# Nanobody mutations against a RelE/ParE family toxin

The target is a type II toxin-antitoxin system RelE/ParE family toxin from Planctomycetales.

Target sequence: MSRRVSLTDRARRQLDDAAEWWSKNRSAEQAERWADLFTQAILDLGESAQRQPRARESKSLPIELRELLFGLGKKPSHRALFAIRPDQVVVYAIRHVSQSDVGIDDL

Starting nanobody, numbered sequentially along the chain: QVQLQESGGGLVQAGGSLRLSCAASGTYVTFFQMGWYRQAPGKERELVAGIENDGSTNYADSVKSRFTISRDNAKNTVYLQMNSLKPEDTAVYYCAAGFLFRRRYSYWGQGTQVTVSS

In silico complex, binder last:
Amino acid sequence: MSRRVSLTDRARRQLDDAAEWWSKNRSAEQAERWADLFTQAILDLGESAQRQPRARESKSLPIELRELLFGLGKKPSHRALFAIRPDQVVVYAIRHVSQSDVGIDDL
Amino acid sequence: QVQLQESGGGLVQAGGSLRLSCAASGTYVTFFQMGWYRQAPGKERELVAGIENDGSTNYADSVKSRFTISRDNAKNTVYLQMNSLKPEDTAVYYCAAGFLFRRRYSYWGQGTQVTVSS
């Protein structure tokens, strides 16, 4: 069954910030392509969330956190951190892969 | 796939009202910024009203106080209430969805015709 996919306000801001970084540091075209494709991958979590691996941070948190890795090139550049609830998938954070582990205060 | 479907257009006399609806599928209306554009014959498409994921709204000067954009998250639908309609409001109205960072809309509906007779 498909689940509704939502982003927290923080995750939405992080997505927007990452897209803005791409626009300023690469090109507007690349930023839009990145944002379109990453958004489609995030929406696909409505059907695929249980198949995604647990995030490394999950063992240190009171919730089961999973990750979706995404990038335009050969290596992923970003991760979407999410949890599965009975009726929805909630994306709590969008981070560059090089950023430090998320804690409870980052969610 | 993200799809947007407009409805509620039609023929109306000047001074009348219409309510346009935009039903979304393959996404949620809170996931993107949403907006209404219109295009009159021989003119470029122009922004009419926008609503951001936090509920903030903006309007073209030509429609302020007459048009209201709103959203029903449970029905996954965005509305445009159009009051005090004028012949110059005659256009095809399009629903659009997109990202905040560029104020650009990546997804568009097929459009619904609004015709305002004098």

All structures and binding changes described here are computational predictions, not laboratory measurements.

## The CDR3 and CDR1 loops

Trial 1 combines Arg102→Ile and Tyr107→Asn in the nanobody's CDR3, and predicted binding is reduced. The pair removes a positive charge and an aromatic ring, but neither version can be placed reliably on the toxin, so contacts offer no explanation. The starting sequence remains the working design.

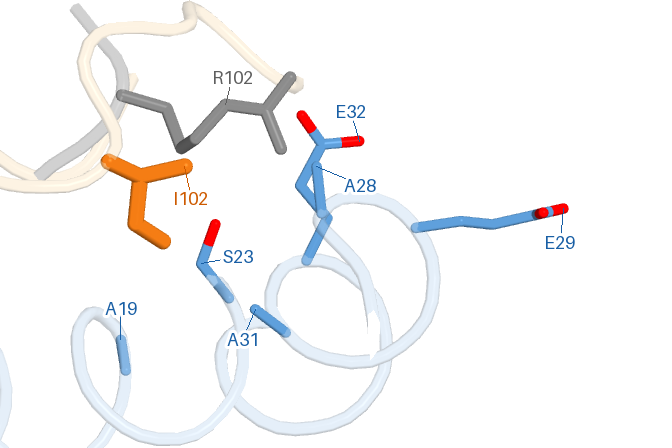
Arg102→Ile, with the old side chain in gray, the new one in orange, and target residues including Ala19, Ser23 and Glu32 in blue. Only one of the repeated predictions is pictured each time, with dashes for its possible hydrogen bonds; a bond that most other predictions lack is treated as absent in the text.

Trial 2, Thr30→Asp in CDR1, is expected to enhance affinity. The previously uncertain complex now has a defined arrangement, with Asp30 forming a salt bridge to Arg4 on a target strand. Threonine cannot supply that complementary charge, which plausibly helps position the loop. Asp30 joins the working design.

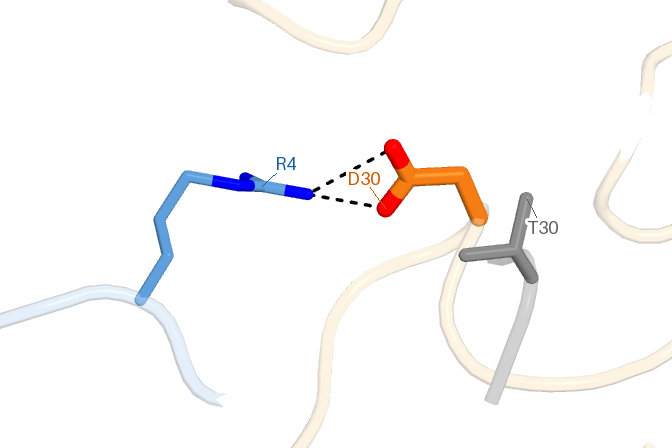
Thr30→Asp beside target Arg4.

With Phe31→Leu in trial 3, the modelled interaction gets weaker. Phe31 in CDR1 rests against target Val5, Leu7 and Leu43, while its backbone hydrogen-bonds to target Arg12. The leucine variant has no dependable placement, which suggests that this hydrophobic patch needs the larger, flat ring. Phe31 stays.

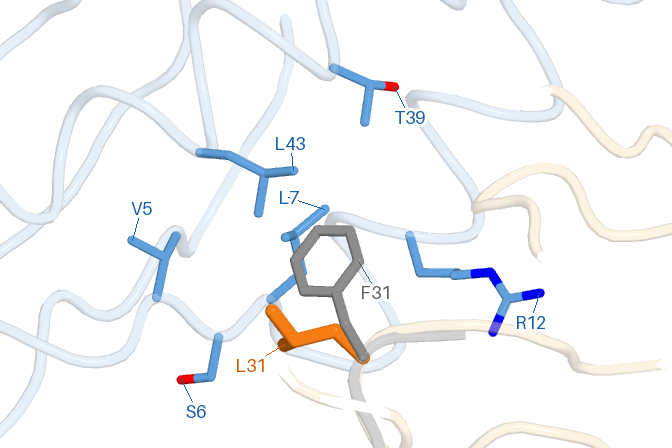
Phe31→Leu with target Val5, Leu7, Arg12 and Leu43.

Trial 4, Tyr28→Ser in CDR1, leaves predicted binding essentially unchanged. Serine gives up the tyrosine's hydrogen bond to the backbone of target Arg3 but still lies against target Arg4, so that bond appears dispensable. The working design keeps Tyr28.

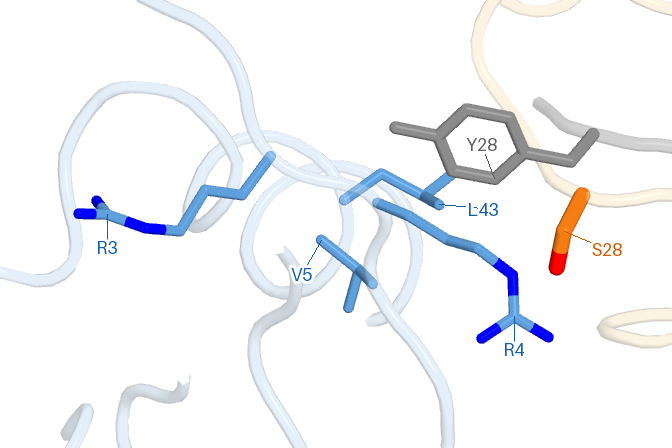
Tyr28→Ser with target Arg3, Arg4, Val5 and Leu43.

## Facing the target's helices

Trial 5 introduces Ser106→Leu in CDR3, and the modelled interface improves. Serine has no consistent partner, whereas leucine reaches Ala35 on a target helix, a small nonpolar side chain that a hydrophobic neighbor can cover. Nearby, binder Arg102 gains a salt bridge to target Asp17 and contact with target Glu20, and binder Arg104 pairs with target Asp16. The hydrogen bond from binder Tyr28 is lost. The benefit may therefore come partly from better seating of CDR3 as a whole. Leu106 is carried forward.

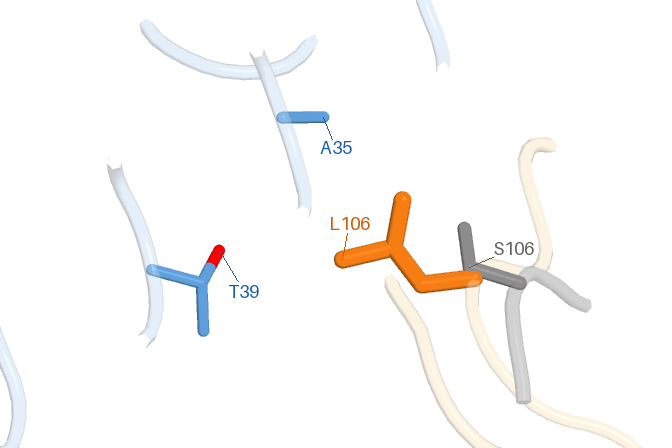
Ser106→Leu with target Ala35 and Thr39.

In trial 6, Phe32→Tyr in CDR1 is expected to reduce affinity. Phenylalanine sits against target Thr39, but tyrosine only grazes that residue and target Arg12. CDR3 contacts also rearrange, with binder Arg104 gaining a salt bridge to target Glu32 and binder Arg102 losing its bridge to target Asp17. The added hydroxyl seems hard to accommodate, and Phe32 stays.

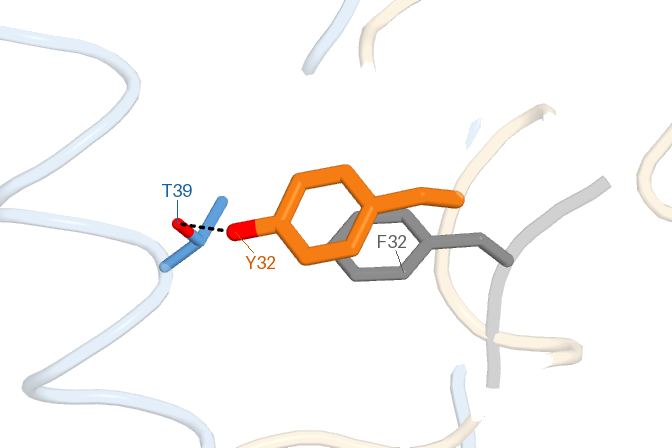
Phe32→Tyr beside target Thr39.

Trial 7 makes Asn53→Leu in CDR2, and predicted binding is about the same. Leucine still leans on target Arg12 but cannot reproduce the asparagine's hydrogen bond to it. Elsewhere, binder Leu106 picks up target Asp36, while binder Arg104 loses its salt bridge to target Asp16. Gains and losses may cancel, and the mutation is not adopted here.

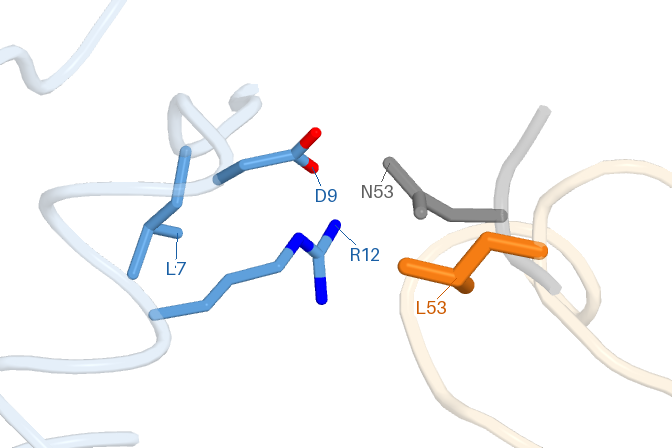
Asn53→Leu with target Leu7, Asp9 and Arg12.

## Aromatic side chains in CDR1 and CDR3

Trial 8 tests Phe31→Leu with Leu106 present, and the modelled interface deteriorates. Leucine keeps contact with target Leu43 but exchanges target Val5 and Leu7 for the polar Ser6, apparently covering the hydrophobic patch less well. The salt bridges from binder Arg102 to target Asp17 and from binder Arg104 to target Asp16 also disappear. Phe31 is retained.

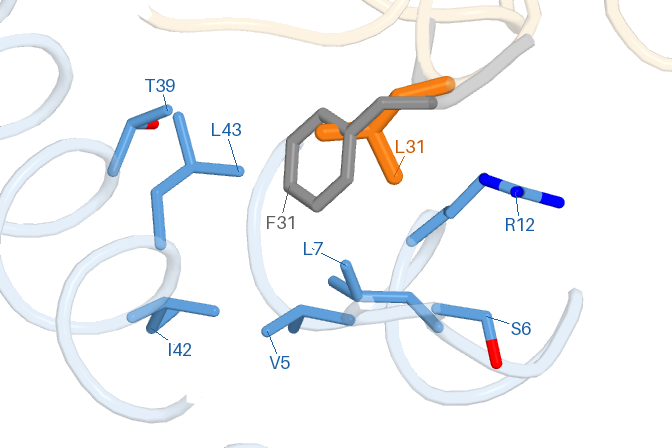
Phe31→Leu with target Val5, Ser6, Leu7 and Leu43.

After Phe101→Tyr in trial 9, the modelled interaction is about as strong as before. Either ring at this CDR3 position lies against target Arg13, so the hydroxyl seems tolerated without adding anything. The working design keeps Phe101.

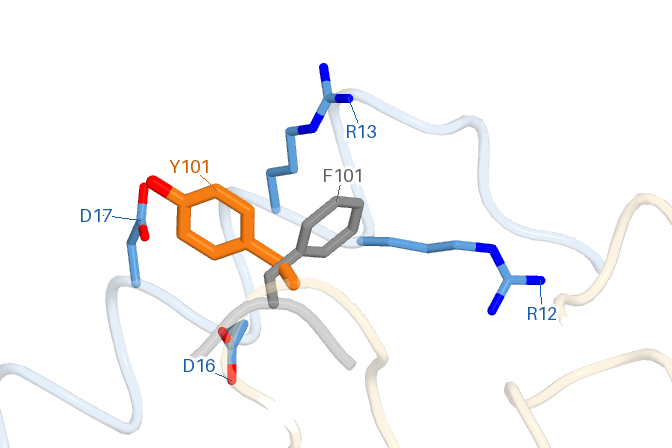
Phe101→Tyr with target Arg12, Arg13, Asp16 and Asp17.

Trial 10 brings Gln33→Tyr into CDR1, and predicted binding is improved. Neither residue makes lasting contact with the toxin, so the effect is probably indirect. In CDR3, Leu100 now touches target Asp16 and Arg103 forms a salt bridge with it, while binder Phe101 releases target Arg13 and binder Arg102 releases target Asp17 and Glu20. Tyrosine may influence how the loops settle, although the contacts do not establish this. Tyr33 enters the working design.

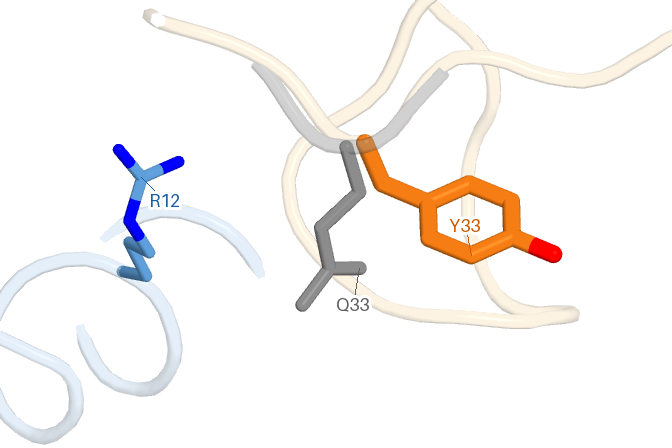
Gln33→Tyr with target Arg12.

Trial 11, Tyr28→Ala, is expected to reduce affinity sharply. Tyr28 now lies against target Arg4 and Leu43, and alanine holds neither. Binder Leu100 and Arg103 also give up target Asp16 to binder Phe101 and Arg102. Since serine keeps the Arg4 contact and is tolerated in trial 4, that contact may matter more than the ring itself, though the two trials use different working designs. Tyr28 stays.

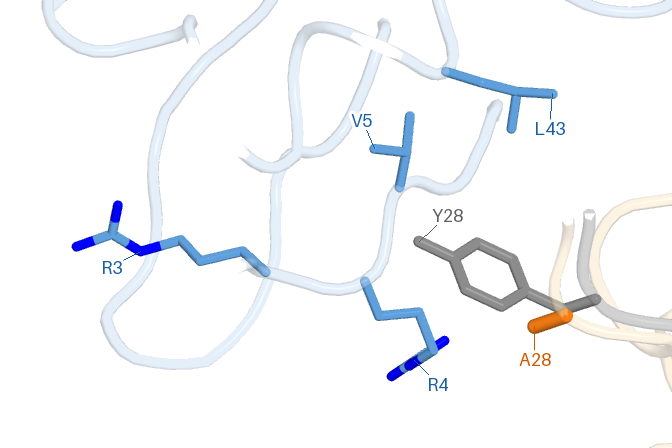
Tyr28→Ala with target Arg3, Arg4, Val5 and Leu43.

In trial 12, Phe31→Leu is made alongside Tyr33, and the modelled interaction gets much weaker. Leucine touches target Ser6 and Leu43, losing target Val5 and Leu7 as well as the backbone hydrogen bond to target Arg12. Binder Arg103 also loses its salt bridges to target Asp16 and Asp17, suggesting that a poor fit in CDR1 spreads to CDR3. The mutation is discarded.

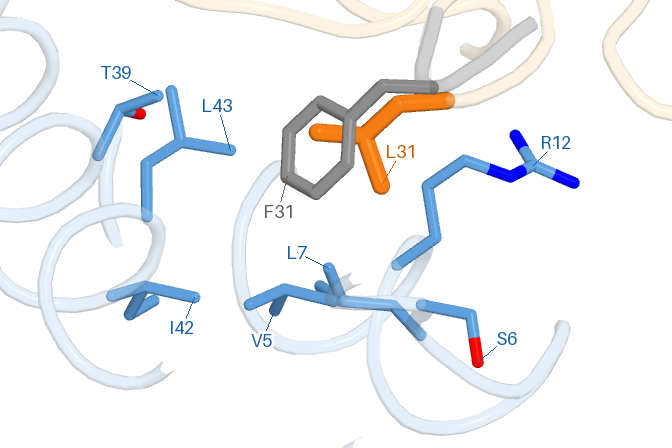
Phe31→Leu with target Val5, Ser6, Leu7, Arg12 and Leu43.

## Around target Arg12, Asp16 and Arg4

Trial 13 pairs Asn53→Leu with Leu100→Pro, and the modelled interface improves. Binder position 53 stays against target Arg12, while proline drops Leu100's contacts with target Arg13 and Asp16. Its CDR3 neighbors take up more of the surface: Phe99 gains target Asp16 and Ala35, and Phe101 gains target Arg12, although binder Arg103 loses its salt bridges.

Proline restricts the backbone and may hold the flanking rings in a useful orientation. Asn53→Leu alone is neutral in trial 7, but that is an earlier working design, so the credit cannot be assigned cleanly. Both mutations are carried forward.

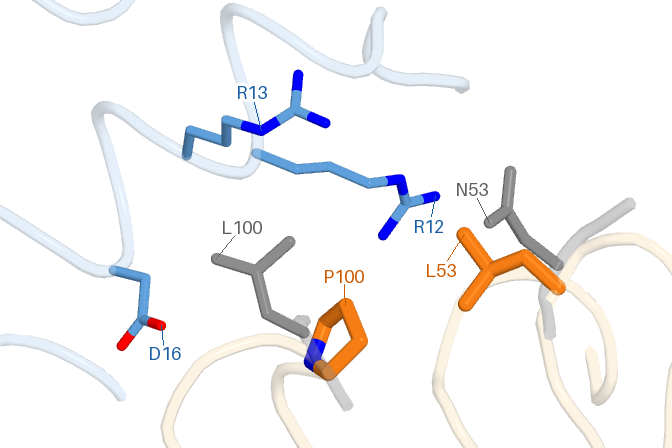
Asn53→Leu and Leu100→Pro with target Arg12, Arg13 and Asp16.

With Gly26→Ile and Tyr28→His in trial 14, predicted binding is greatly reduced. Beforehand, Gly26 just brushes target Leu43 and Tyr28 rests on target Arg4; afterwards, the complex cannot be modelled with confidence. Either the loss of glycine's flexibility or the smaller, more polar ring could disturb CDR1. Neither mutation is kept.

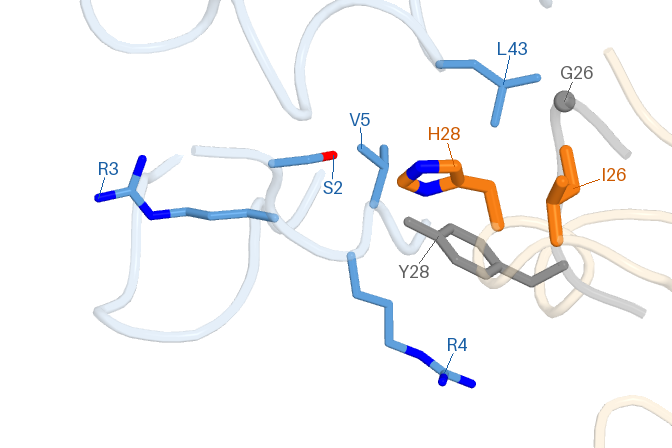
Gly26→Ile and Tyr28→His with target Arg3, Arg4, Val5 and Leu43.

Trial 15 combines Phe99→Pro and Phe101→Tyr, and the modelled interface deteriorates severely. Phe99 normally covers target Leu15, Asp16 and Ala35, and Phe101 covers target Arg12, Arg13 and Asp16, but the variant has no reliable placement. Replacing a well-packed ring with a proline next to Pro100 is a plausible cause, although the tyrosine may contribute. Both phenylalanines stay.

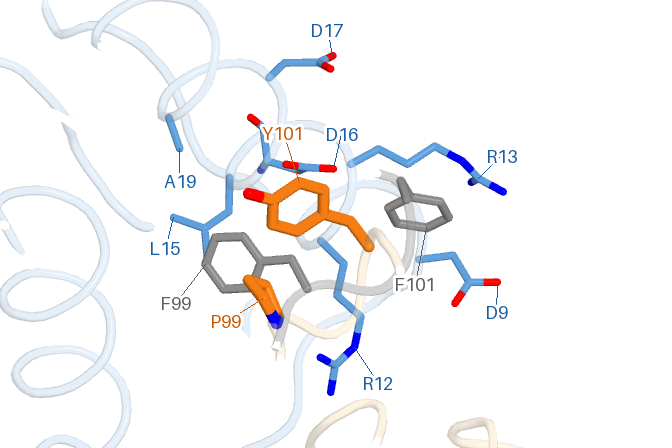
Phe99→Pro and Phe101→Tyr, overlaid on the working design's pose, with target Arg12, Arg13, Leu15 and Asp16.

## From target Ala35 to Leu43

In trial 16, Leu106→Thr is expected to reduce affinity substantially. The shorter, more polar threonine meets target Asp36 instead of Ala35, and the nanobody shifts on the toxin. Binder Phe101 leaves target Arg12, Arg13 and Asp16 for Ala19, and new CDR1 contacts with target Thr39 and Leu43 evidently do not compensate. With serine and threonine both faring worse than leucine, nonpolar reach seems important here. Leu106 remains.

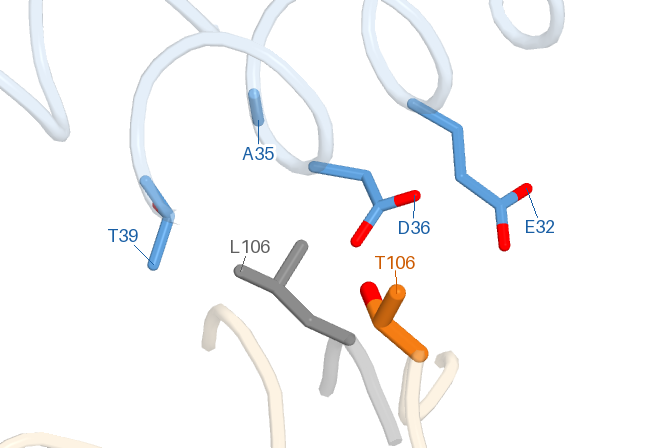
Leu106→Thr with target Glu32, Ala35, Asp36 and Thr39.

Trial 17 applies Phe31→Leu to the current working design, and predicted binding is strongly reduced. Phe31 contacts target Leu7 and Leu43 and hydrogen-bonds through its backbone to target Arg12, whereas the leucine variant's position is uncertain. The mutations gathered elsewhere apparently cannot substitute for this ring, which is kept.

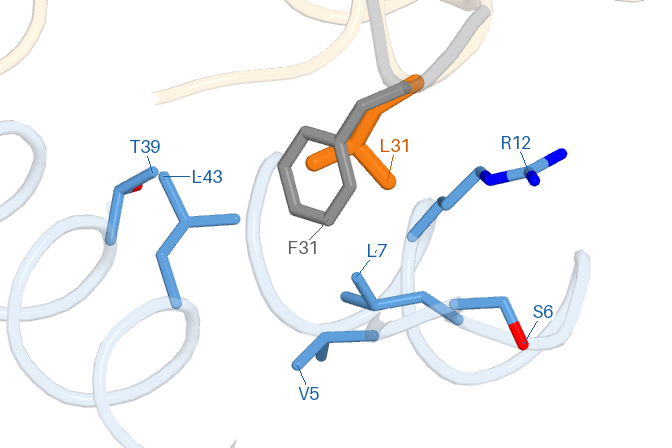
Phe31→Leu with target Leu7, Arg12, Thr39 and Leu43.

Phe32→Leu, in trial 18, makes the modelled interaction far weaker. Leucine fails to maintain the ring's contact with target Thr39. Binder Arg102 also loses a hydrogen bond to the backbone of target Asp16, though binder Tyr28 gains target Leu43. Together with the tyrosine result, this suggests a site suited to an aromatic ring without a polar tip. Phe32 stays.

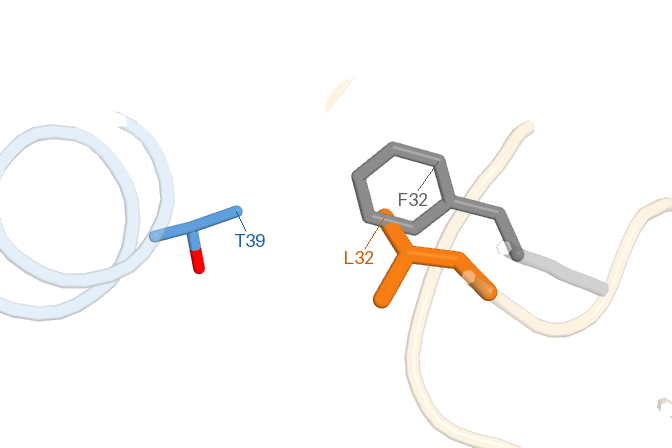
Phe32→Leu beside target Thr39.

## CDR2 and the middle of CDR3

Trial 19 combines Asp54→Ile with Phe101→Tyr, and the modelled interface deteriorates markedly. Asp54 in CDR2 has no persistent target partner, while Phe101 lies across target Arg12, Arg13 and Asp16. The variant cannot be positioned reliably, leaving the cause open. Asp54 may support its loop's shape, or the hydroxyl tolerated in trial 9 may no longer fit now that the ring is more engaged. Neither mutation is adopted.

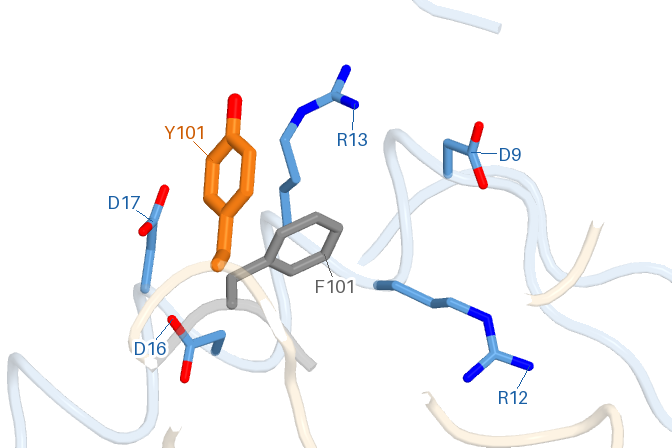
Phe101→Tyr with target Arg12, Arg13, Asp16 and Asp17.

## The interface as a whole

The best design is the one from trial 13, carrying Thr30→Asp, Gln33→Tyr, Asn53→Leu, Leu100→Pro and Ser106→Leu. Its predicted binding is greatly improved over the start, and its interface is modelled with confidence.

Final sequence: QVQLQESGGGLVQAGGSLRLSCAASGTYVDFFYMGWYRQAPGKERELVAGIELDGSTNYADSVKSRFTISRDNAKNTVYLQMNSLKPEDTAVYYCAAGFPFRRRYLYWGQGTQVTVSS

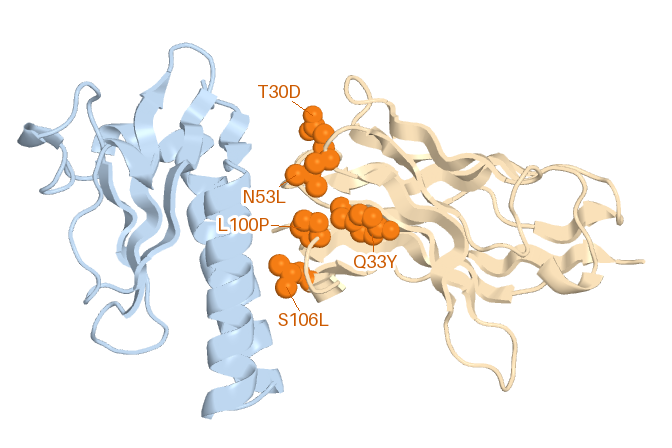
The final complex, with the target in pale blue, the nanobody in pale orange, and side chains that differ from the start as orange spheres.

In CDR1, the predictions favor a negative charge at position 30 opposite target Arg4, and a side chain at 28 that stays in contact with the same arginine. They favor phenylalanine at 31, against target Leu7 and Leu43, and at 32, against target Thr39.

In CDR3, they favor a hydrophobic residue such as leucine at 106, over target Ala35. The best model also lays binder Phe99 and Phe101 along the target helix from Arg12 to Asp16, sets binder Arg102 and Arg104 against the target's acidic Asp16, Asp17 and Glu20, and hydrogen-bonds binder Tyr107 to target Asp36, although these contributions are not separately established. Binder Tyr33 and the Leu53/Pro100 pair are worth keeping, probably for their effect on loop shape.

The predictions argue against leucine at binder position 31, leucine or tyrosine at 32, alanine at 28, and small polar residues at 106. The mutation pairs tried at 102/107, 26/28, 99/101 and 54/101 are also disfavored, with no single member shown to be responsible.